# Fitting a helical minibinder to an acidic surface

How does a small protein grip a surface crowded with carboxylates? Aspartate and glutamate invite salt bridges, but they are also comfortable in water, so pairing them with positive side chains does not always pay. That is the problem at this site on a TerB family tellurite resistance protein from Oscillatoriales, where acidic helices and loops are interspersed with a few aromatic and aliphatic side chains.

The target sequence is: MEPNLDKTLLAFLLALYHLEPKLTDDELYALEELGEALDDEWVGEELNLIADIEAIAAANPTLNQLYQEALTKLAPLNLEQLHQGLPSPAQLEALLGVSATSRGYVPQGEPTQKTNEVVNLSRMVMTRDRPEKDVKKIDELGRYWELPPVPMF

The starting binder, 66 residues long, is: QSLLERIMISRRARAIRQIIAAALARGEDALGILRRMYRQATNPEIREFIERRYATVQRHLARKNQ

Co-folded model of the target and the binder:
């Protein structure tokens, strides 16, 4: 399947959702930097962001195992299915105690990172003091691990 | 603000992130590098980006020293 930023981000969030060990200080920095990049100007940087996410996962064997499993579970889903049931920006503000308003240079008047639920969810989680703890507050993420394998016939 | 300008800002921001990540990995003076980049930058969006990076790097270094 072609690289897809939405699928990559969601798989990474699912990996964090199921991760038991705490992230190290260096991992927290990498996530904070990534979350700020998602909130900042990244026009034309989708493949680079995917590589950044995968580099973070690759450096942590436990996280990487969960990430690869999440990719497998998400592989048969289309974009509509990936976004179905994700919490609204208002719900995320209530759960995480952080503004849903994006900042930085975001393209004006386009269907952009500001309207992408997966991107918004990712930046709001990744900039938390403990993303691996706060992500677990988002009950909607638990449903993806419960999806049965479905043969596509 | 033109699409070309937005692309150039995105590329510059990424380049700065990569330089700082490499400096941190090597134990180099990442905050000093950011200060030099700030003095050289003329684009207000890039200057604001550098200010945010500086704050984030400061927090990171403070956490590592605790």

All structures and outcomes here are computed, with each mutation judged from a predicted interface rather than a measurement. Every variant is built on and compared with the template, the best binder so far. The binder meets the target with its first and third helices.

## The acidic helix and the neighboring loop

What does R53Q do in the binder's third helix? It is predicted to destabilize the complex greatly. Arg53 hydrogen-bonds to the target's Tyr29, lies against Glu33 and forms a salt bridge with Glu36. With the shorter, neutral glutamine, the binder cannot be placed reliably, which suggests that the starting design depends on this arginine.

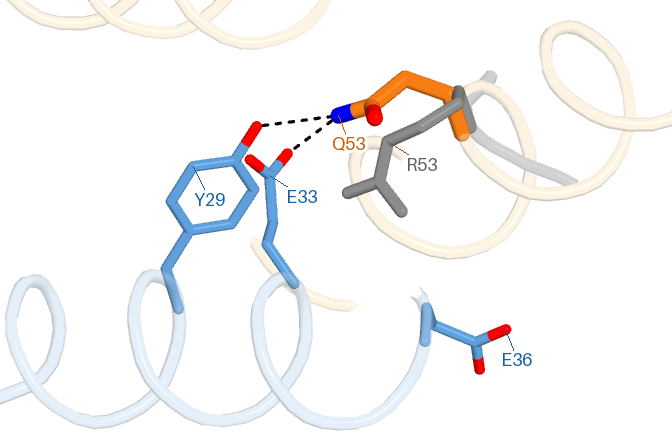
R53Q, with the old side chain in gray, the new one in orange, and target Tyr29, Glu33 and Glu36 in blue. Here and below, any dashes link polar atoms that lie close in one sampled model; the text follows the consensus of the predictions, so the two can differ.

How does S10A fare in the first helix? The calculation favors it, and it becomes the template. Ser10 hydrogen-bonds to the target's loop backbone at Glu41, Trp42 and Val43, whereas alanine simply rests against Glu41 and Trp42. Elsewhere, binder Phe49 meets target Asp40, and binder Arg53 pairs with target Glu33. Perhaps the serine's hydrogen bonds do not repay the cost of taking its hydroxyl out of water.

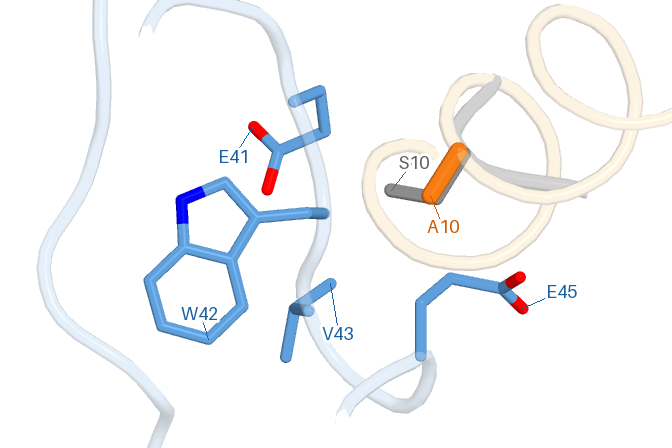
S10A beside target Glu41, Trp42, Val43 and Glu45.

What follows from R11K+T56R? The prediction is essentially unchanged, so the template stays. Thr56 hydrogen-bonds to target Glu36, while the longer arginine forms salt bridges with Glu32, Glu33 and Glu36. In the first helix, Lys11 loses arginine's faint contact with target Glu45, and packing against the loop diminishes. Gains and losses may cancel.

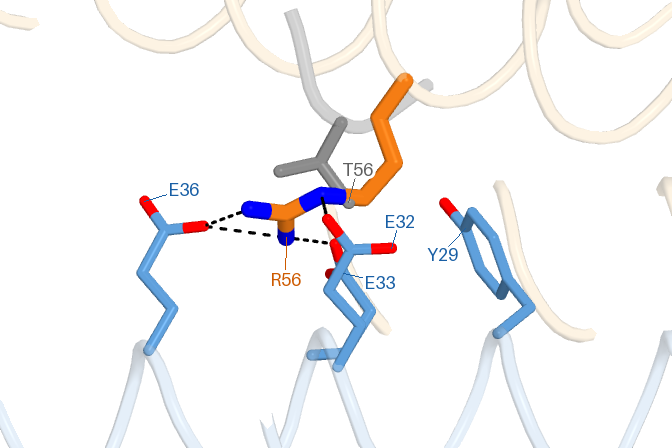
T56R among target Tyr29, Glu32, Glu33 and Glu36.

And A13R+T56R? This variant is predicted to bind more tightly, and both mutations carry forward. Arg56 again bridges the target's glutamate cluster, while Arg13 reaches target Asp40 from a position where alanine has no lasting partner. Binder Arg11 also gains a salt bridge to target Glu45. More positive charge plausibly suits this surface, but neither mutation is tested alone, so the credit belongs to the pair.

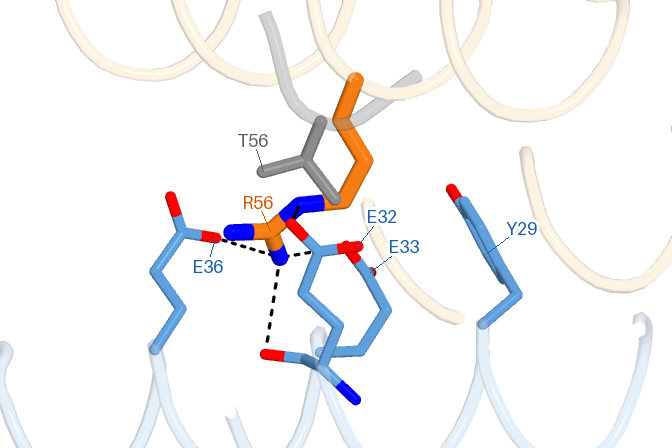
T56R with target Tyr29, Glu32, Glu33 and Glu36.

What happens with Q18I+R53E, which includes a charge reversal? The predicted effect is neutral, and the pair is not kept. Ile18 gives up only a glancing contact with target Asp52. Glu53 loses arginine's salt bridges and sits near the like charge of target Glu33, though it hydrogen-bonds to Tyr29. Binder Arg56 now serves the same glutamates, which may make the charge at position 53 dispensable.

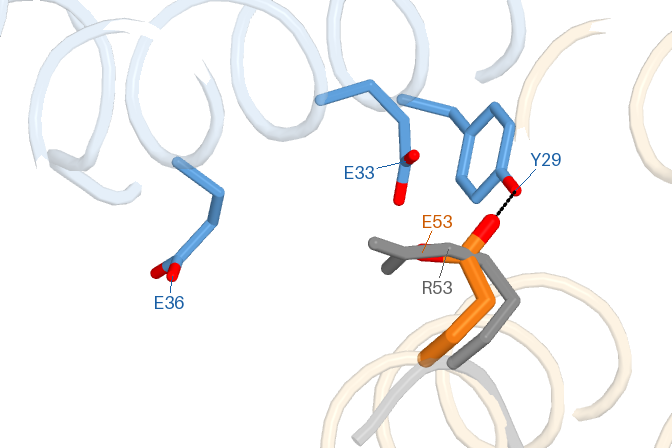
R53E near target Tyr29, Glu33 and Glu36.

## The ends of the interface and the second helix

How does the complex respond to R6Q, near the binder's amino terminus? The result is a predicted loss. Arg6 lies along target Glu41 and Val43 and forms a salt bridge with the glutamate. Glutamine still touches Glu41 but has no charge to offer it and no longer reaches Val43, so both charge and length probably matter.

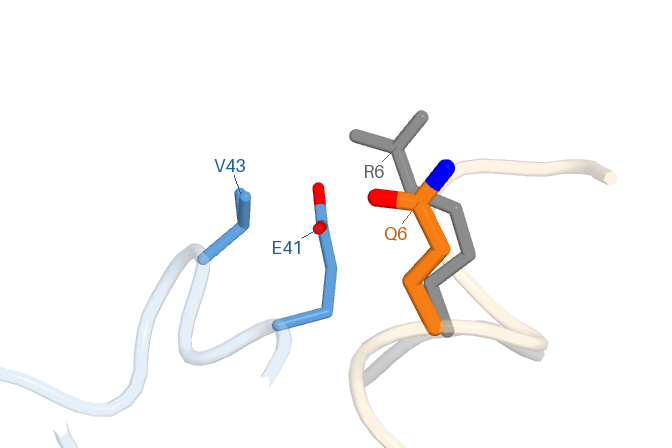
R6Q beside target Glu41 and Val43.

At the opposite end, what does H60Y bring? The variant is predicted to bind more weakly. His60 sits against target Asp25 and Tyr29; tyrosine keeps the Tyr29 contact and trades Asp25 for a hydrogen bond to Asp26. Meanwhile, binder Arg17 loses its salt bridges to target Glu33 and Glu36. The larger ring may shift how the binder sits.

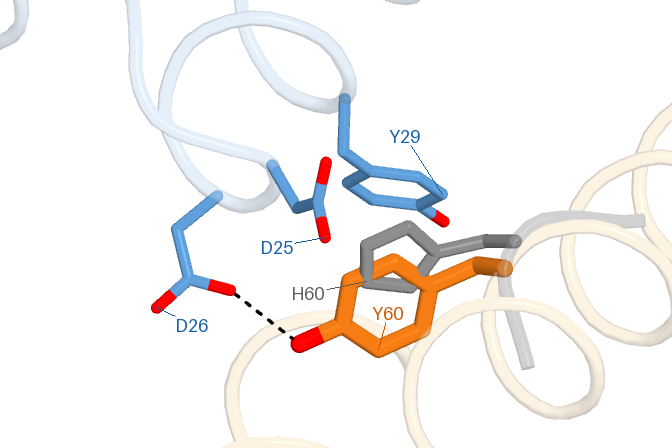
H60Y with target Asp25, Asp26 and Tyr29.

What about R35M, in the second helix? The calculation is indifferent, and the template stands. Neither arginine nor methionine makes sustained contact with the target from here, so this charge appears to contribute little to the interface.

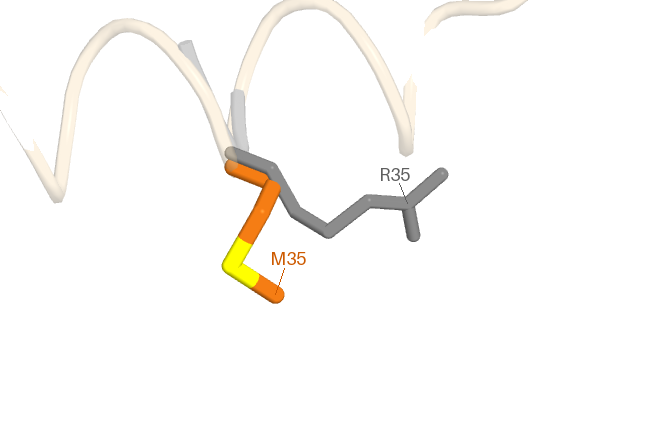
R35M, with no target residue near enough to draw.

## Along the first helix

What comes of A10R+R17A, which moves an arginine along the helix? A large loss is predicted. Arg10 forms salt bridges with target Glu41 and Glu45, which alanine only grazes. Ala17, however, surrenders bridges to target Glu33, Glu36 and Asp40 and packing against Ala37, and binder Arg11 loses its hold on target Glu45. Either mutation could be responsible, but with net charge unchanged, placement evidently matters.

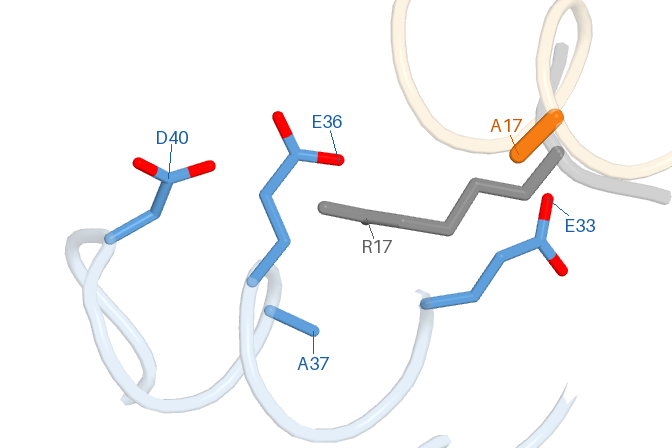
R17A opposite target Glu33, Glu36, Ala37 and Asp40.

How does I7M compare with the template? It comes out about level and is set aside. The branched isoleucine makes a hydrophobic contact with target Val43, whereas the flexible methionine only brushes Val43, Gly44 and Glu45. The exact fit here seems to allow some latitude.

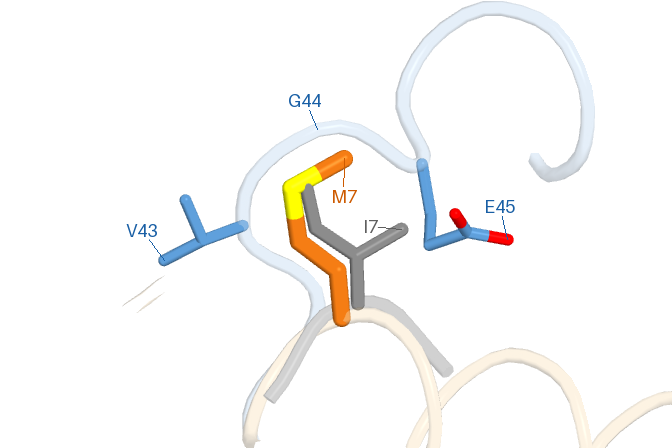
I7M beside target Val43, Gly44 and Glu45.

What is the effect of R13K+F49H? Neither gain nor loss is predicted, so the template remains. Lys13 forms a salt bridge with target Asp40, against which arginine rests. In the third helix, His49 is as marginal a contact as phenylalanine, just skimming target Glu36. Lysine seems an adequate substitute at position 13, at least in this pairing.

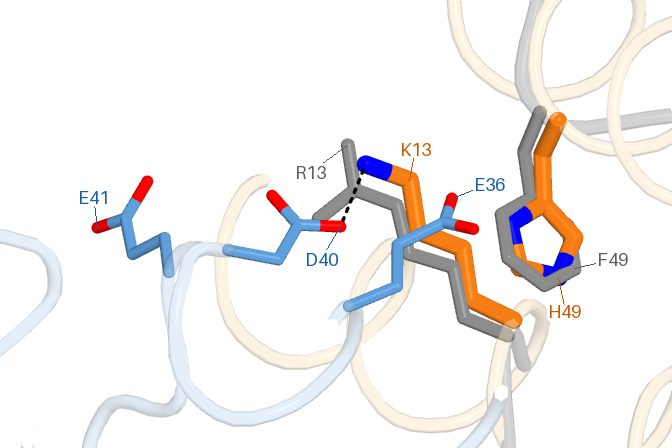
R13K+F49H with target Glu36, Asp40 and Glu41.

Does R11A change the picture? Predicted binding holds steady, and the mutation is not adopted. Alanine loses the packing and salt bridge that Arg11 makes with target Glu45, while binder Arg13 gains a bridge to target Asp40. Either that compensates, or the Glu45 pairing is worth little.

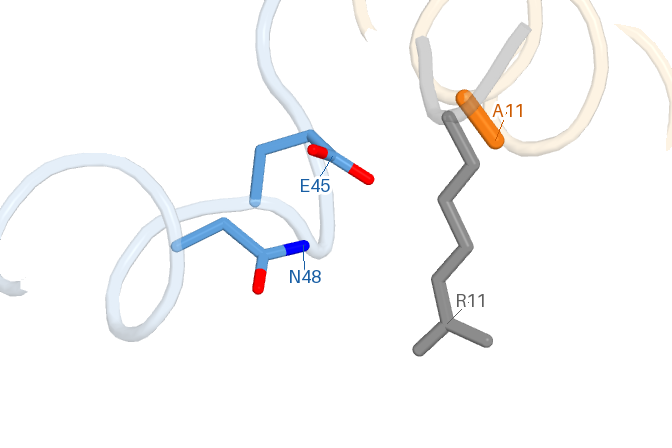
R11A near target Glu45 and Asn48.

And the adjacent mutations A10P+R11L? Together they are disfavored by the calculation. Proline, like alanine, has only slight contact with target Glu41 and Glu45, and leucine cannot keep the Glu45 salt bridge. Binder Arg6 also lets go of target Glu41. Since R11A is tolerated, suspicion falls on proline, which lacks the amide hydrogen a helix uses, although leucine is not ruled out.

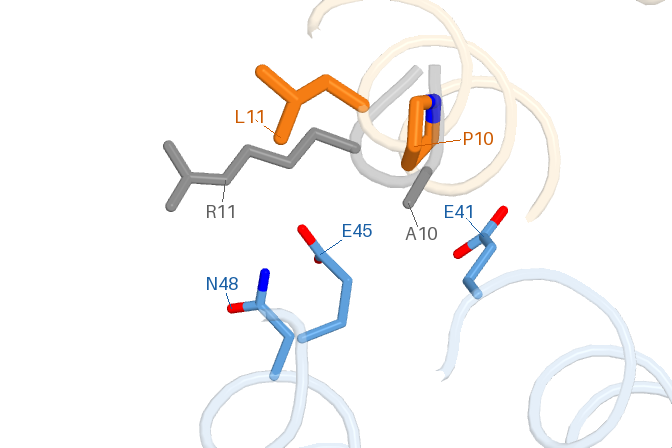
A10P+R11L facing target Glu41, Glu45 and Asn48.

## The center and rim of the site

Back in the third helix, what does R53K do? It leaves predicted stability about where it is, and the template is retained. Lysine reproduces arginine's contact with target Glu33 and its salt bridges to Glu33 and Glu36, as one long, positive side chain often can for another.

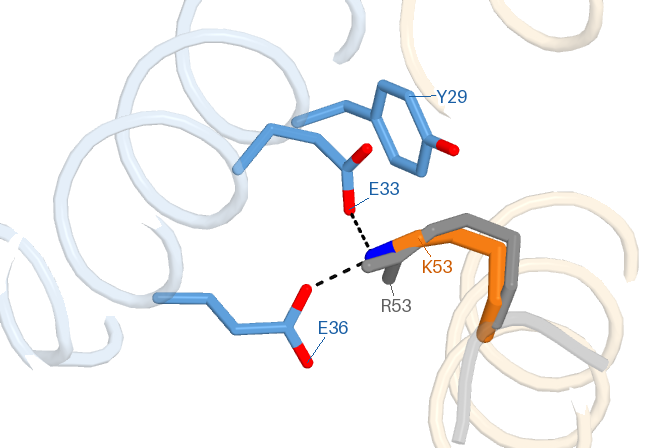
R53K beside target Tyr29, Glu33 and Glu36.

How does F49I+R53Q turn out? The predicted effect is negative. Ile49 loses phenylalanine's light contacts with target Glu36 and Asp40, and Gln53 replaces salt bridges with hydrogen bonds to target Tyr29 and Glu33. This echoes R53Q in the starting design, but lost charge alone is a poor explanation, because the variant with Glu53 is tolerated. Ile49 may share the blame.

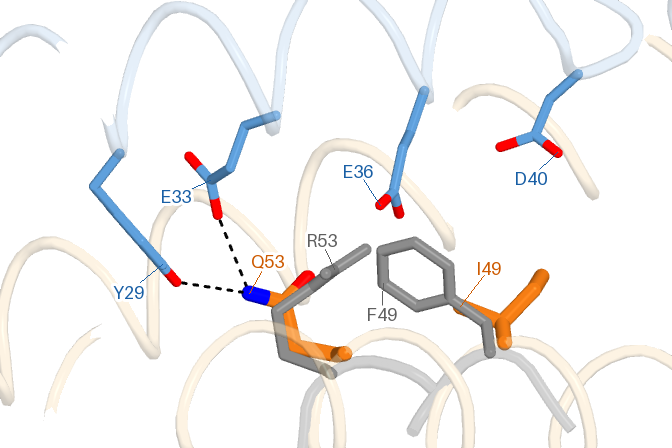
F49I+R53Q with target Tyr29, Glu33, Glu36 and Asp40.

What of L3I, which swaps isomers at the binder's tip? The calculation finds no real difference, and leucine stays. Leu3 leans on target Val43, while isoleucine finds no regular partner, suggesting that this peripheral contact is optional.

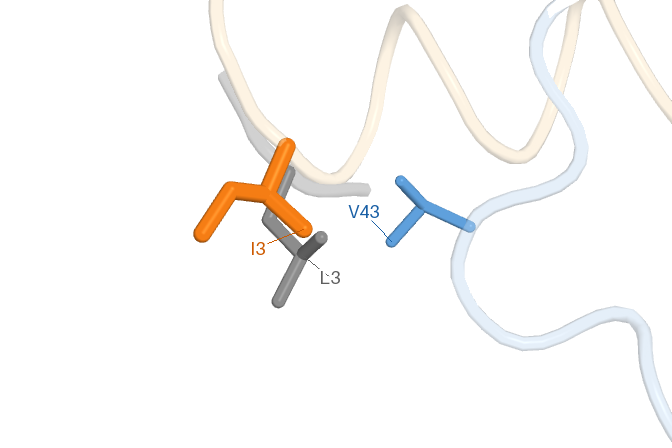
L3I near target Val43.

Where does R53L lead? It is predicted to stabilize the complex and joins the template. Leucine gives up the salt bridges to target Glu33 and Glu36 and makes only light contact with Tyr29 and Glu33. Elsewhere, binder Arg13 gains a salt bridge to target Asp40 and a hydrogen bond to the Glu41 backbone, but the disfavored F49I+R53Q gains these too, so the contacts do not explain the result. Possibly leucine supports the helix while sparing a crowded region another polar group.

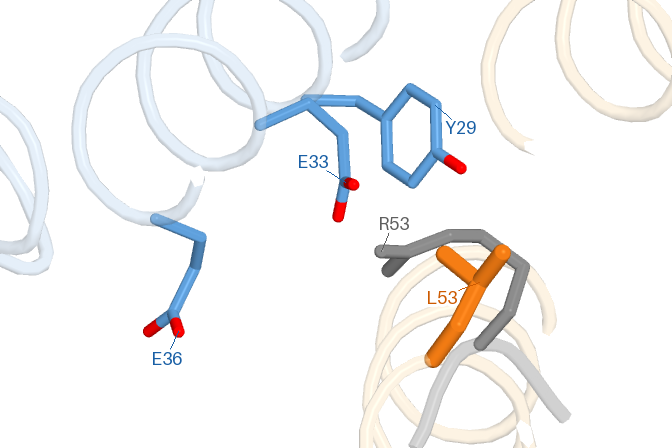
R53L among target Tyr29, Glu33 and Glu36.

What does F49R+H60Y do to this template? Much weaker binding is predicted. Arg49 turns a faint contact with target Asp40 into salt bridges with Asp40 and Glu41, and Tyr60 adds a hydrogen bond to target Asp26. Yet binder Arg52 loses its bridge to target Asp40, and binder Arg13 and Ile7 lose contacts with the loop. Arg49 may compete with established partners, though H60Y is already disfavored alone on an earlier template.

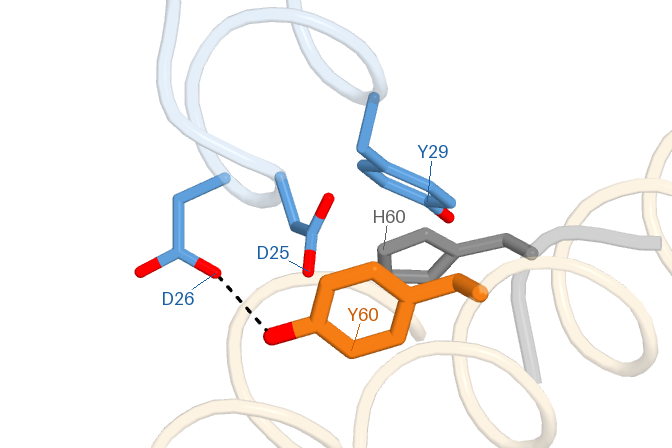
H60Y beside target Asp25, Asp26 and Tyr29.

How does K64I fare near the binder's carboxyl terminus? The predicted effect is negligible, and lysine is kept. Its salt bridge with target Asp26 gives way to isoleucine resting against Asp25. An ion pair at the rim is probably well exposed to water, which would limit its worth.

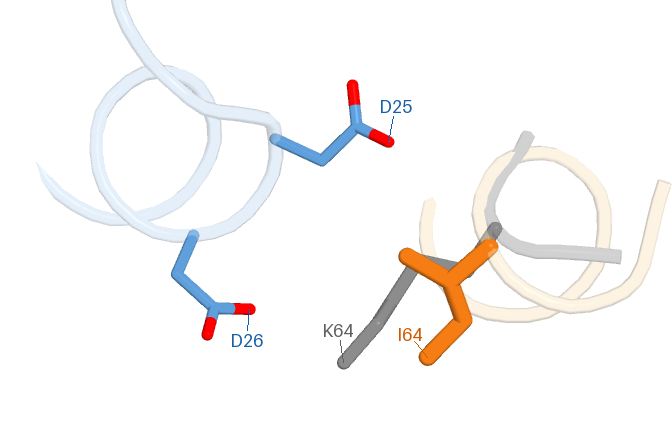
K64I with target Asp25 and Asp26.

## The interface as a whole

The best design carries S10A+A13R+R53L+T56R and is predicted to bind far more tightly than the start, with a confidently modelled interface.

Its sequence is: QSLLERIMIARRRRAIRQIIAAALARGEDALGILRRMYRQATNPEIREFIERLYARVQRHLARKNQ

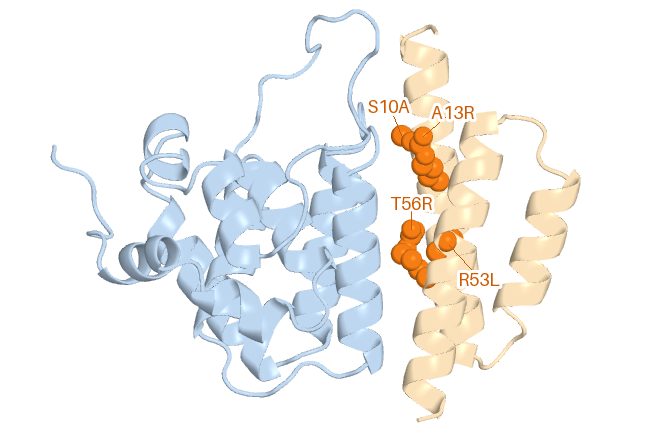
The final complex, with the target in pale blue, the binder in pale orange and the side chains that differ from the start as orange spheres.

What, then, does this target want? The predictions favor long, positive side chains placed opposite particular carboxylates. On the first helix, Arg6 pairs with target Glu41, Arg13 with target Asp40, and Arg17 with target Glu33 and Asp40. On the third, Arg56 spans target Glu32, Glu33 and Glu36. Of these, only Arg6 is tested alone. Binder Arg14, Arg52 and Arg59 also form salt bridges but are never varied, while the charges at binder positions 11 and 64 appear optional.

Between the charges, the calculation prefers a small alanine at binder position 10, facing the loop. Around target Tyr29, which also meets binder Leu24 and Val57, it prefers histidine to tyrosine at position 60 and, once Arg13 and Arg56 are present, leucine to arginine at position 53.

The predictions argue against glutamine at binder positions 6 and 53 and tyrosine at 60. On the less certain evidence of paired mutations, they also discourage proline at 10, moving the arginine from 17 to 10, and adding one at 49, where its acidic partners are already engaged.